# Nanobody designs against a Cupriavidus BON domain protein

The target, a BON domain-containing protein from Cupriavidus: MATQNYFGYVVRGSARPLADALFEASVSVERDGQTVILSGPLGSHRTLERAMAEGIAWGKVWIDMRELGYTDIRGSQRKTGLRTN

The starting nanobody: DVQLVESGGGLVQPGGSLRLSCAASGFTSSINAMGWFRQAPGKEREFIGAIAVIIRFTYYAISERGRFTISRDNSKNTLYLQMNSLRPEDTAVYYCAADTRRVIDPDDPGSVDYWGQGTLVTVSS

Folding the sequences together gives this model.
């Protein structure tokens, strides 16, 4: 499991073994020591590291949408190089 | 007029399953998130899970780990809640929620833009 701090949240990327040496990505988002959300499946990846990193990336997108709203995230991420974090 | 209409509630035996539906209509803006809450007698409204529609990201309260699944029919603006392995403590009124600007906030039901009227689920022998 990998972790990153983001906007006052702790983002925890996780991986679950699947058949054929694949890993299913997931993420949890915590604030003040409590889990705020747990994701559903986020796709399969060939390594634990990639699955955990993908989980973290999705958790940060969720936080951006919570903090900034969908339209702001799309405009910020696109062409100007503005951070979504 | 904006409406969220829940259906599929009813009486079910412990260990059983139910699928709830929430049909959304009358929205003039895109729906950015849809989700489910529930309220048992004498308790506060509790987050179950939601989908951030545009990015297709589904998320849940930790307490619902593994038994409930949220899905959405993209063509019909209909949100589903599949509930399995039901227990008497799942007895509650289940509410659909929608938000046109942000995700559904598990900790702040008061920030939800729109609510449905609710559908009663009773889990009893």
């Amino acid at each position: 499991m990998a972790t990153q701090n983001y906007f006052g949240y702790v983002v925890r990327g996780s991986a679950r073994p699947l058949a054929d040496a694949l890993f299913e990505a997931s993420v949890s988002v915590e604030r003040d020591g409590q889990t705020v959300i747990l994701s559903g499946p986020l796709g399969s990846h060939r390594t634990l590291e990639r699955a955990m990193a993908e989980g973290i990336a999705w958790g940060k997108v969720w936080i951006d949408m919570r903090e900034l709203g969908y339209t702001d995230i799309r405009g910020s991420q696109r062409k100007t190089g503005l951070r979504t974090n | 007029d904006v409406q969220l209409v829940e259906s599929g509630g009813g009486l079910v035996q412990p260990g059983g399953s139910l699928r709830l539906s929430c049909a959304a209509s009358g929205f003039t803006s895109s729906i950015n998130a849809m989700g489910w809450f529930r309220q048992a007698p004498g308790k506060e409204r509790e987050f179950i899970g939601a989908i951030a529609v545009i990015i297709r990201f589904t998320y849940y309260a930790i307490s619902e780990r593994g038994r409930f699944t949220i899905s959405r029919d993209n063509s019909k603006n209909t949100l589903y809640l599949q509930m399995n392995s039901l227990r008497p403590e799942d007895t509650a009124v289940y509410y659909c929620a929608a938000d046109t600007r942000r995700v559904i906030d598990p900790d702040d039901p008061g920030s939800v833009d729109y609510w449905g009227q609710g559908t009663l689920v009773t889990v009893s022998s």

The target site combines a helical face (W58, W62, M65, R66), strand residues (V27, T35 to S39, L42) and loops (G40, P41, G69 to R74). The binder meets it mainly through its CDR2 and CDR3 loops. Numbering is sequential along each chain and follows no antibody scheme. All structures and binding outcomes here are computed predictions, and none comes from an assay.

Each design is made from the running best, initially the starting nanobody, and compared with it. Edits always refer to the binder.

## CDR2 and CDR3 around the target helix

Q: What does F57Y + R102D do, with one edit in CDR2 and one in CDR3?

A: Predicted binding is greatly reduced. Binder F57 originally sits among target V27, I37, S39, L42, W58 and W62, while binder R102 hydrogen-bonds to the backbone of target R66 and E67. The variant cannot be placed reliably. A hydroxyl in a mostly nonpolar pocket or the charge reversal could be responsible.

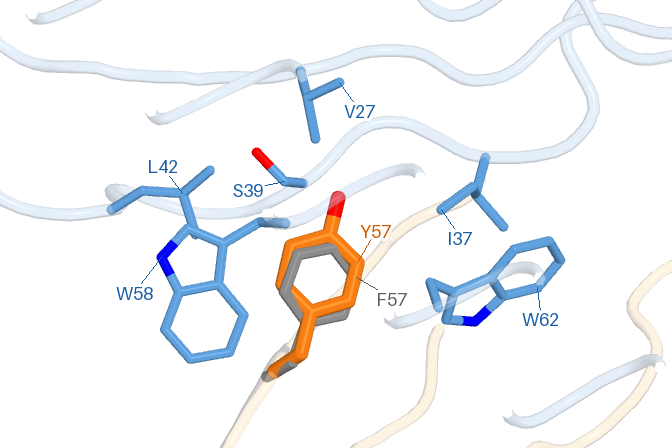
F57Y is overlaid on the earlier pose near target I37, W58 and W62, with the old side chain gray, the new one orange and target residues blue. Each close-up shows one of several predicted models, with close polar atoms joined by dashes; the text follows the consensus of the predictions, so the two can differ.

Q: How does R101L + R102S, replacing neighboring CDR3 arginines, fare?

A: It is predicted to be very harmful. Binder R101 starts with a backbone hydrogen bond to target Y70, next to the bonds made by binder R102. No dependable arrangement emerges for the variant, so the cost cannot be assigned to either arginine.

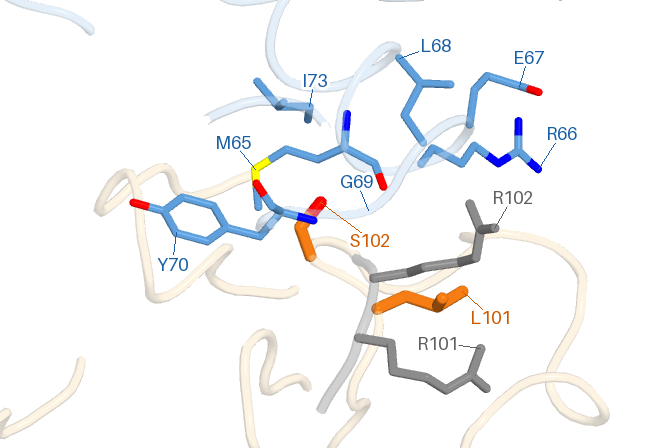
R101L + R102S is overlaid on the earlier pose near target R66, E67 and Y70.

Q: What about I55V + F57Y, both in CDR2?

A: The pair is computed to be highly unfavorable. Binder I55 lies against target W58, V61 and M65, and the shorter valine may reach them less well. Tyrosine again adds a hydroxyl at binder position 57. Without a trustworthy model of this complex, both explanations remain tentative.

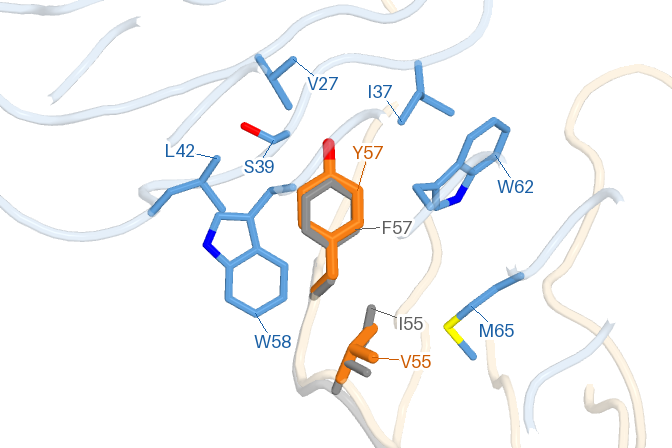
I55V + F57Y is overlaid on the earlier pose near target L42, W58 and M65.

Q: What happens when V103L lengthens a CDR3 side chain?

A: Predicted binding is improved, and this design becomes the running best. Valine touches target W62, M65 and R66, whereas leucine keeps W62 and M65. Binder R102 also loses its bond to target R66, and binder P106 leaves target V36. Leucine may fit the nonpolar surface more snugly, but the contacts do not explain the gain.

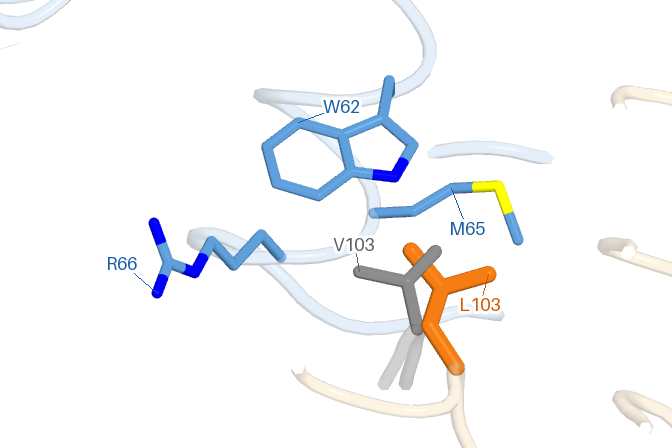
V103L is shown with target W62, M65 and R66.

## CDR2 and its neighbors between helix and strand

Q: What if I55F + F57V moves the aromatic ring along CDR2?

A: Computed binding goes down. Binder F55 touches target V61 and M65 instead of W58 and M65, while binder V57 retains only target L42 and W58. The binder shifts, bringing its Y59 against target W58 and its P106 against target I37. An underfilled pocket is a plausible cause, though neither edit is isolated.

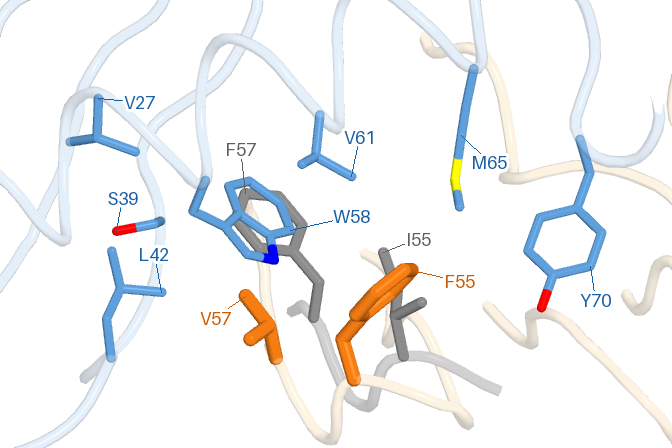
I55F + F57V appears beside target L42, W58, V61 and M65.

Q: How does the polar exchange T58N in CDR2 turn out?

A: It is predicted to be about neutral and is not carried forward. Either residue forms a backbone hydrogen bond with target G40. Because that bond uses main-chain atoms, the side chain probably has some freedom.

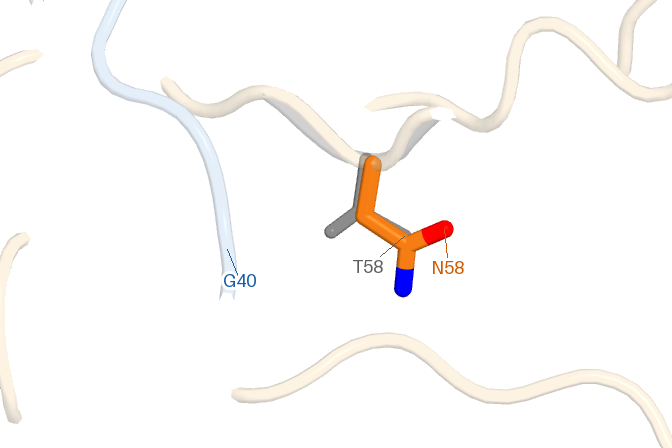
T58N is shown beside target G40.

Q: What follows from I55L + D107R, spanning CDR2 and CDR3?

A: This design is predicted to be strongly deleterious. In the running best, binder I55 touches target W58 and M65, and binder D107 forms a salt bridge with target R66. The variant has no reliable placement. Arginine could repel target R66, although leucine's different branching may also matter.

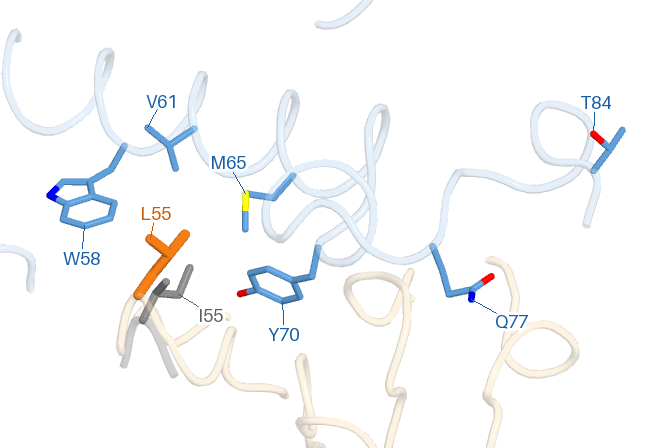
I55L is shown near target W58, V61, M65 and Y70.

Q: What is the effect of Y59V alone, at the end of CDR2?

A: Computed binding drops sharply. Binder Y59 rests against target I37 and W62, spanning strand and helix, and with valine the model finds no convincing complex. A small branched side chain probably cannot cover the surface that the ring does.

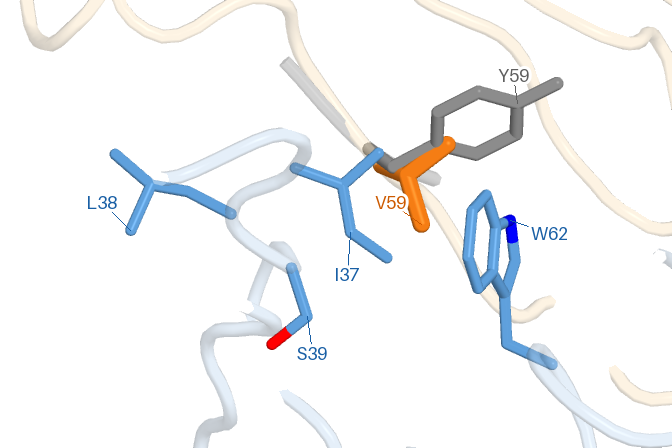
Y59V appears with target I37, L38, S39 and W62.

Q: How does CDR2 respond to I55P + Y59H?

A: The combination is computed to be very unfavorable. The original residues touch target W58 and M65, and I37 and W62, respectively, but their replacements cannot be located with confidence. Proline may distort the loop, while histidine offers a smaller, more polar ring than tyrosine.

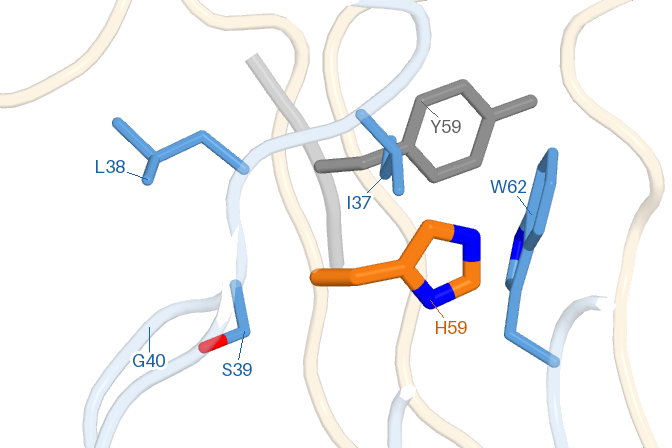
Y59H is shown near target I37, S39 and W62.

Q: Where does the CDR2 pair F57Y + Y59T lead?

A: Predicted binding is much reduced. Both original rings touch target I37 and W62, and no credible binding arrangement remains after the edits. Adding a hydroxyl to one ring while removing the other plausibly disrupts their shared nonpolar cluster.

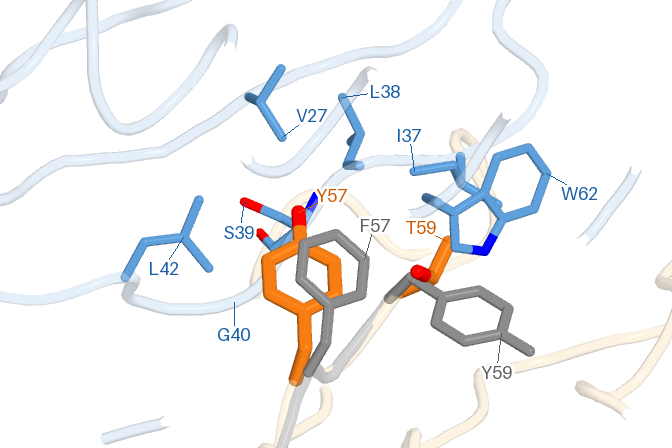
F57Y + Y59T is overlaid on the earlier pose near target I37, L42 and W62.

## The acidic stretch of CDR3 and the helical face

Q: What does D105E + P106I do within CDR3?

A: It is predicted to be severely harmful. Binder D105 forms a salt bridge with target R66, and binder P106 touches target W62. The variant's placement is uncertain. Glutamate keeps the charge, so its extra length or the loss of proline's rigidity may be the problem.

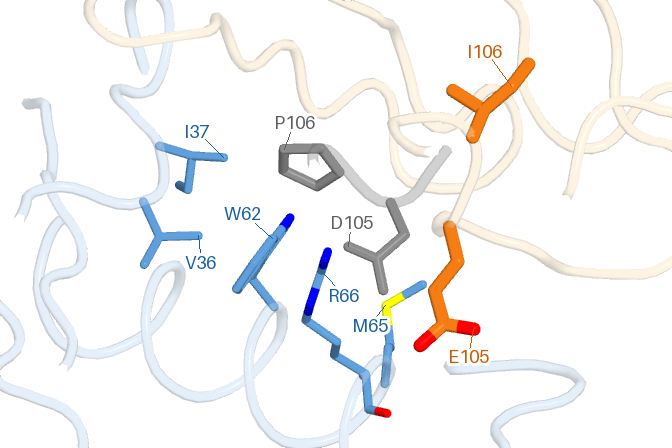
D105E + P106I appears near target I37, W62 and R66.

Q: And F57Y + D105Q, with an edit in each loop?

A: Computed binding goes down steeply. Neutral glutamine cannot preserve the salt bridge to target R66, and tyrosine alters the ring in the pocket between strands and helix. No dependable structure results. Every design containing F57Y fares badly, which casts suspicion on the hydroxyl, but that edit is never tested alone.

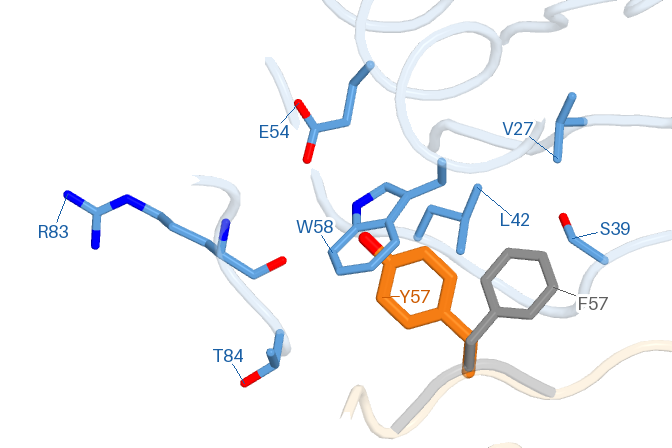
F57Y is overlaid on the earlier pose near target V27, S39, L42 and W58.

Q: What comes of I55Y + D107E, enlarging a residue in each loop?

A: The pair is predicted to be beneficial and joins V103L in the running best. Binder Y55 keeps target W58 and M65 and also reaches Y70 and I73, while binder E107 preserves the salt bridge to target R66. Binder N32 gains contact with target Y70, and binder I54 gains a backbone hydrogen bond to it. The ring's longer reach may help, but the edits share the credit.

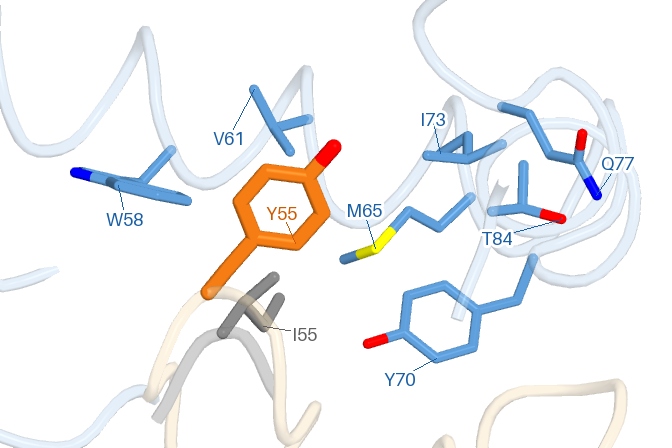
I55Y is shown with target W58, M65, Y70 and I73.

## The end of the helix and the loop around target Y70

Q: How does R102L + L103V fare, restoring the original valine in CDR3?

A: Computed binding goes up, making this the running best. Binder R102 only grazes target Y70, whereas L102 lies against target M65 and Y70 and forms a backbone hydrogen bond with Y70. Binder V103 keeps target W62, M65 and R66 but gives up Y70. Binder D105 adds packing against target R66, while binder N32 and I54 lose their links to target Y70. Leucine at 102 plausibly suits this nonpolar patch, though its effect is not isolated.

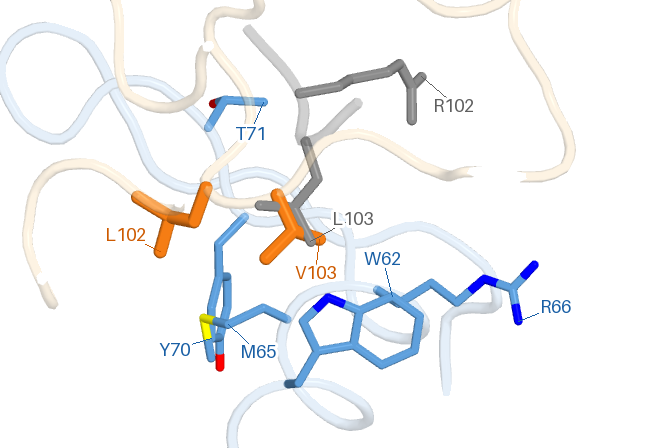
R102L + L103V appears beside target W62, M65, R66 and Y70.

Q: What does R101I do at the adjacent CDR3 position?

A: The edit is computed to be strongly unfavorable. Binder R101 lies along target Y70 and T71, but isoleucine merely brushes G69. The binder shifts, its L102 loses both packing and hydrogen bonding to target Y70, and its I54 leaves target I73. Arginine's long, flexible side chain may follow this loop better than a short, branched one.

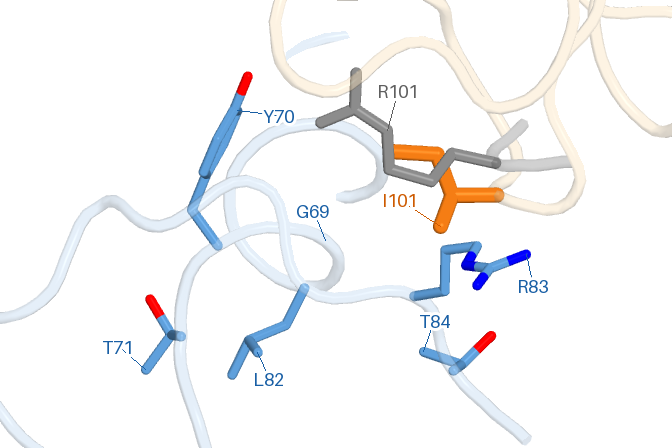
R101I is shown near target G69, Y70 and T71.

Q: What if L102E + D105Y relocates a negative charge within CDR3?

A: Predicted binding is sharply reduced. Binder E102 keeps target M65 but loses Y70. Binder Y105 touches target R66 and Y70, with a hydrogen bond to the R66 backbone replacing the salt bridge. As the binder moves, its F57 loses target I37 and its V103 loses target W62. Charge beside a nonpolar patch and the missing salt bridge could both contribute.

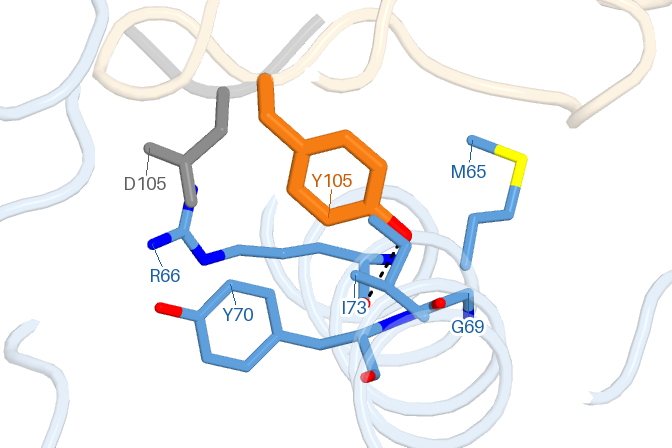
D105Y appears with target M65, R66 and Y70.

Q: How does Y55R + P106V, in CDR2 and CDR3, turn out?

A: It is predicted to be highly deleterious. Binder Y55 touches only target W58 in the running best, while R55 also reaches V61 and M65. Binder position 106 trades target W62 for I37. The binder repositions, bringing its A52 against target M65 but separating its I54 from target I73 and its L102 from target Y70. Burying a charge or loosening CDR3 may outweigh the added contacts.

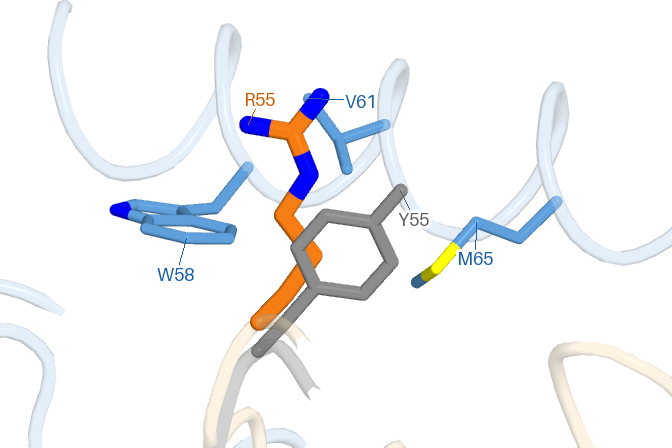
Y55R is shown beside target W58, V61 and M65.

Q: What about N32K + Y55I, pairing a CDR1 edit with the original CDR2 isoleucine?

A: Predicted binding is essentially unchanged, and the running best stays. Binder N32 skims target T71, D72 and I73, while K32 finds no lasting partner. Binder I55 touches target V61 and M65 as well as the W58 that tyrosine meets. The binder shifts, again parting its I54 from target I73 and its L102 from target Y70. Those losses alone therefore seem insufficient to explain the earlier large drops.

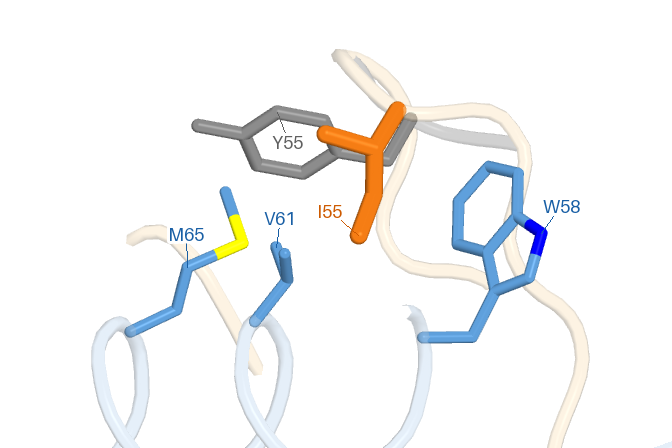
Y55I is shown beside target W58, V61 and M65.

## The whole interface

The best design overall comes from the R102L + L103V step and differs from the start by I55Y + R102L + D107E. Its predicted binding is greatly improved over the start, and its interface is modelled with confidence.

Its sequence: DVQLVESGGGLVQPGGSLRLSCAASGFTSSINAMGWFRQAPGKEREFIGAIAVIYRFTYYAISERGRFTISRDNSKNTLYLQMNSLRPEDTAVYYCAADTRLVIDPEDPGSVDYWGQGTLVTVSS

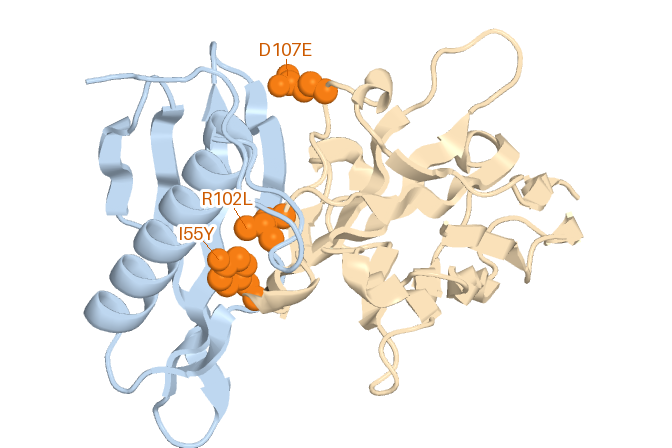
The final complex shows the target in pale blue, the binder in pale orange and the side chains that differ from the start as orange spheres.

The predictions favor an aromatic core in CDR2, with binder F57 filling the pocket between the target's strands and helix, and binder Y59 spanning target I37 and W62. Alongside, binder T58 and Y60 make backbone hydrogen bonds to target G40 and L38, and position 58 also accepts asparagine. Binder position 55 appears suited to tyrosine or isoleucine against target W58.

In CDR3, they favor arginine at 101 along target Y70 and T71, nonpolar residues at 102 and 103 around target M65, and proline at 106 against target W62. Acidic binder D105 and E107 pair with target R66.

The clearest edits to avoid are Y59V and R101I, each predicted to be very harmful alone. Paired edits also argue, less directly, against a hydroxyl or a small side chain at binder position 57, negative charge at 102, replacing P106, and removing the acids that face target R66.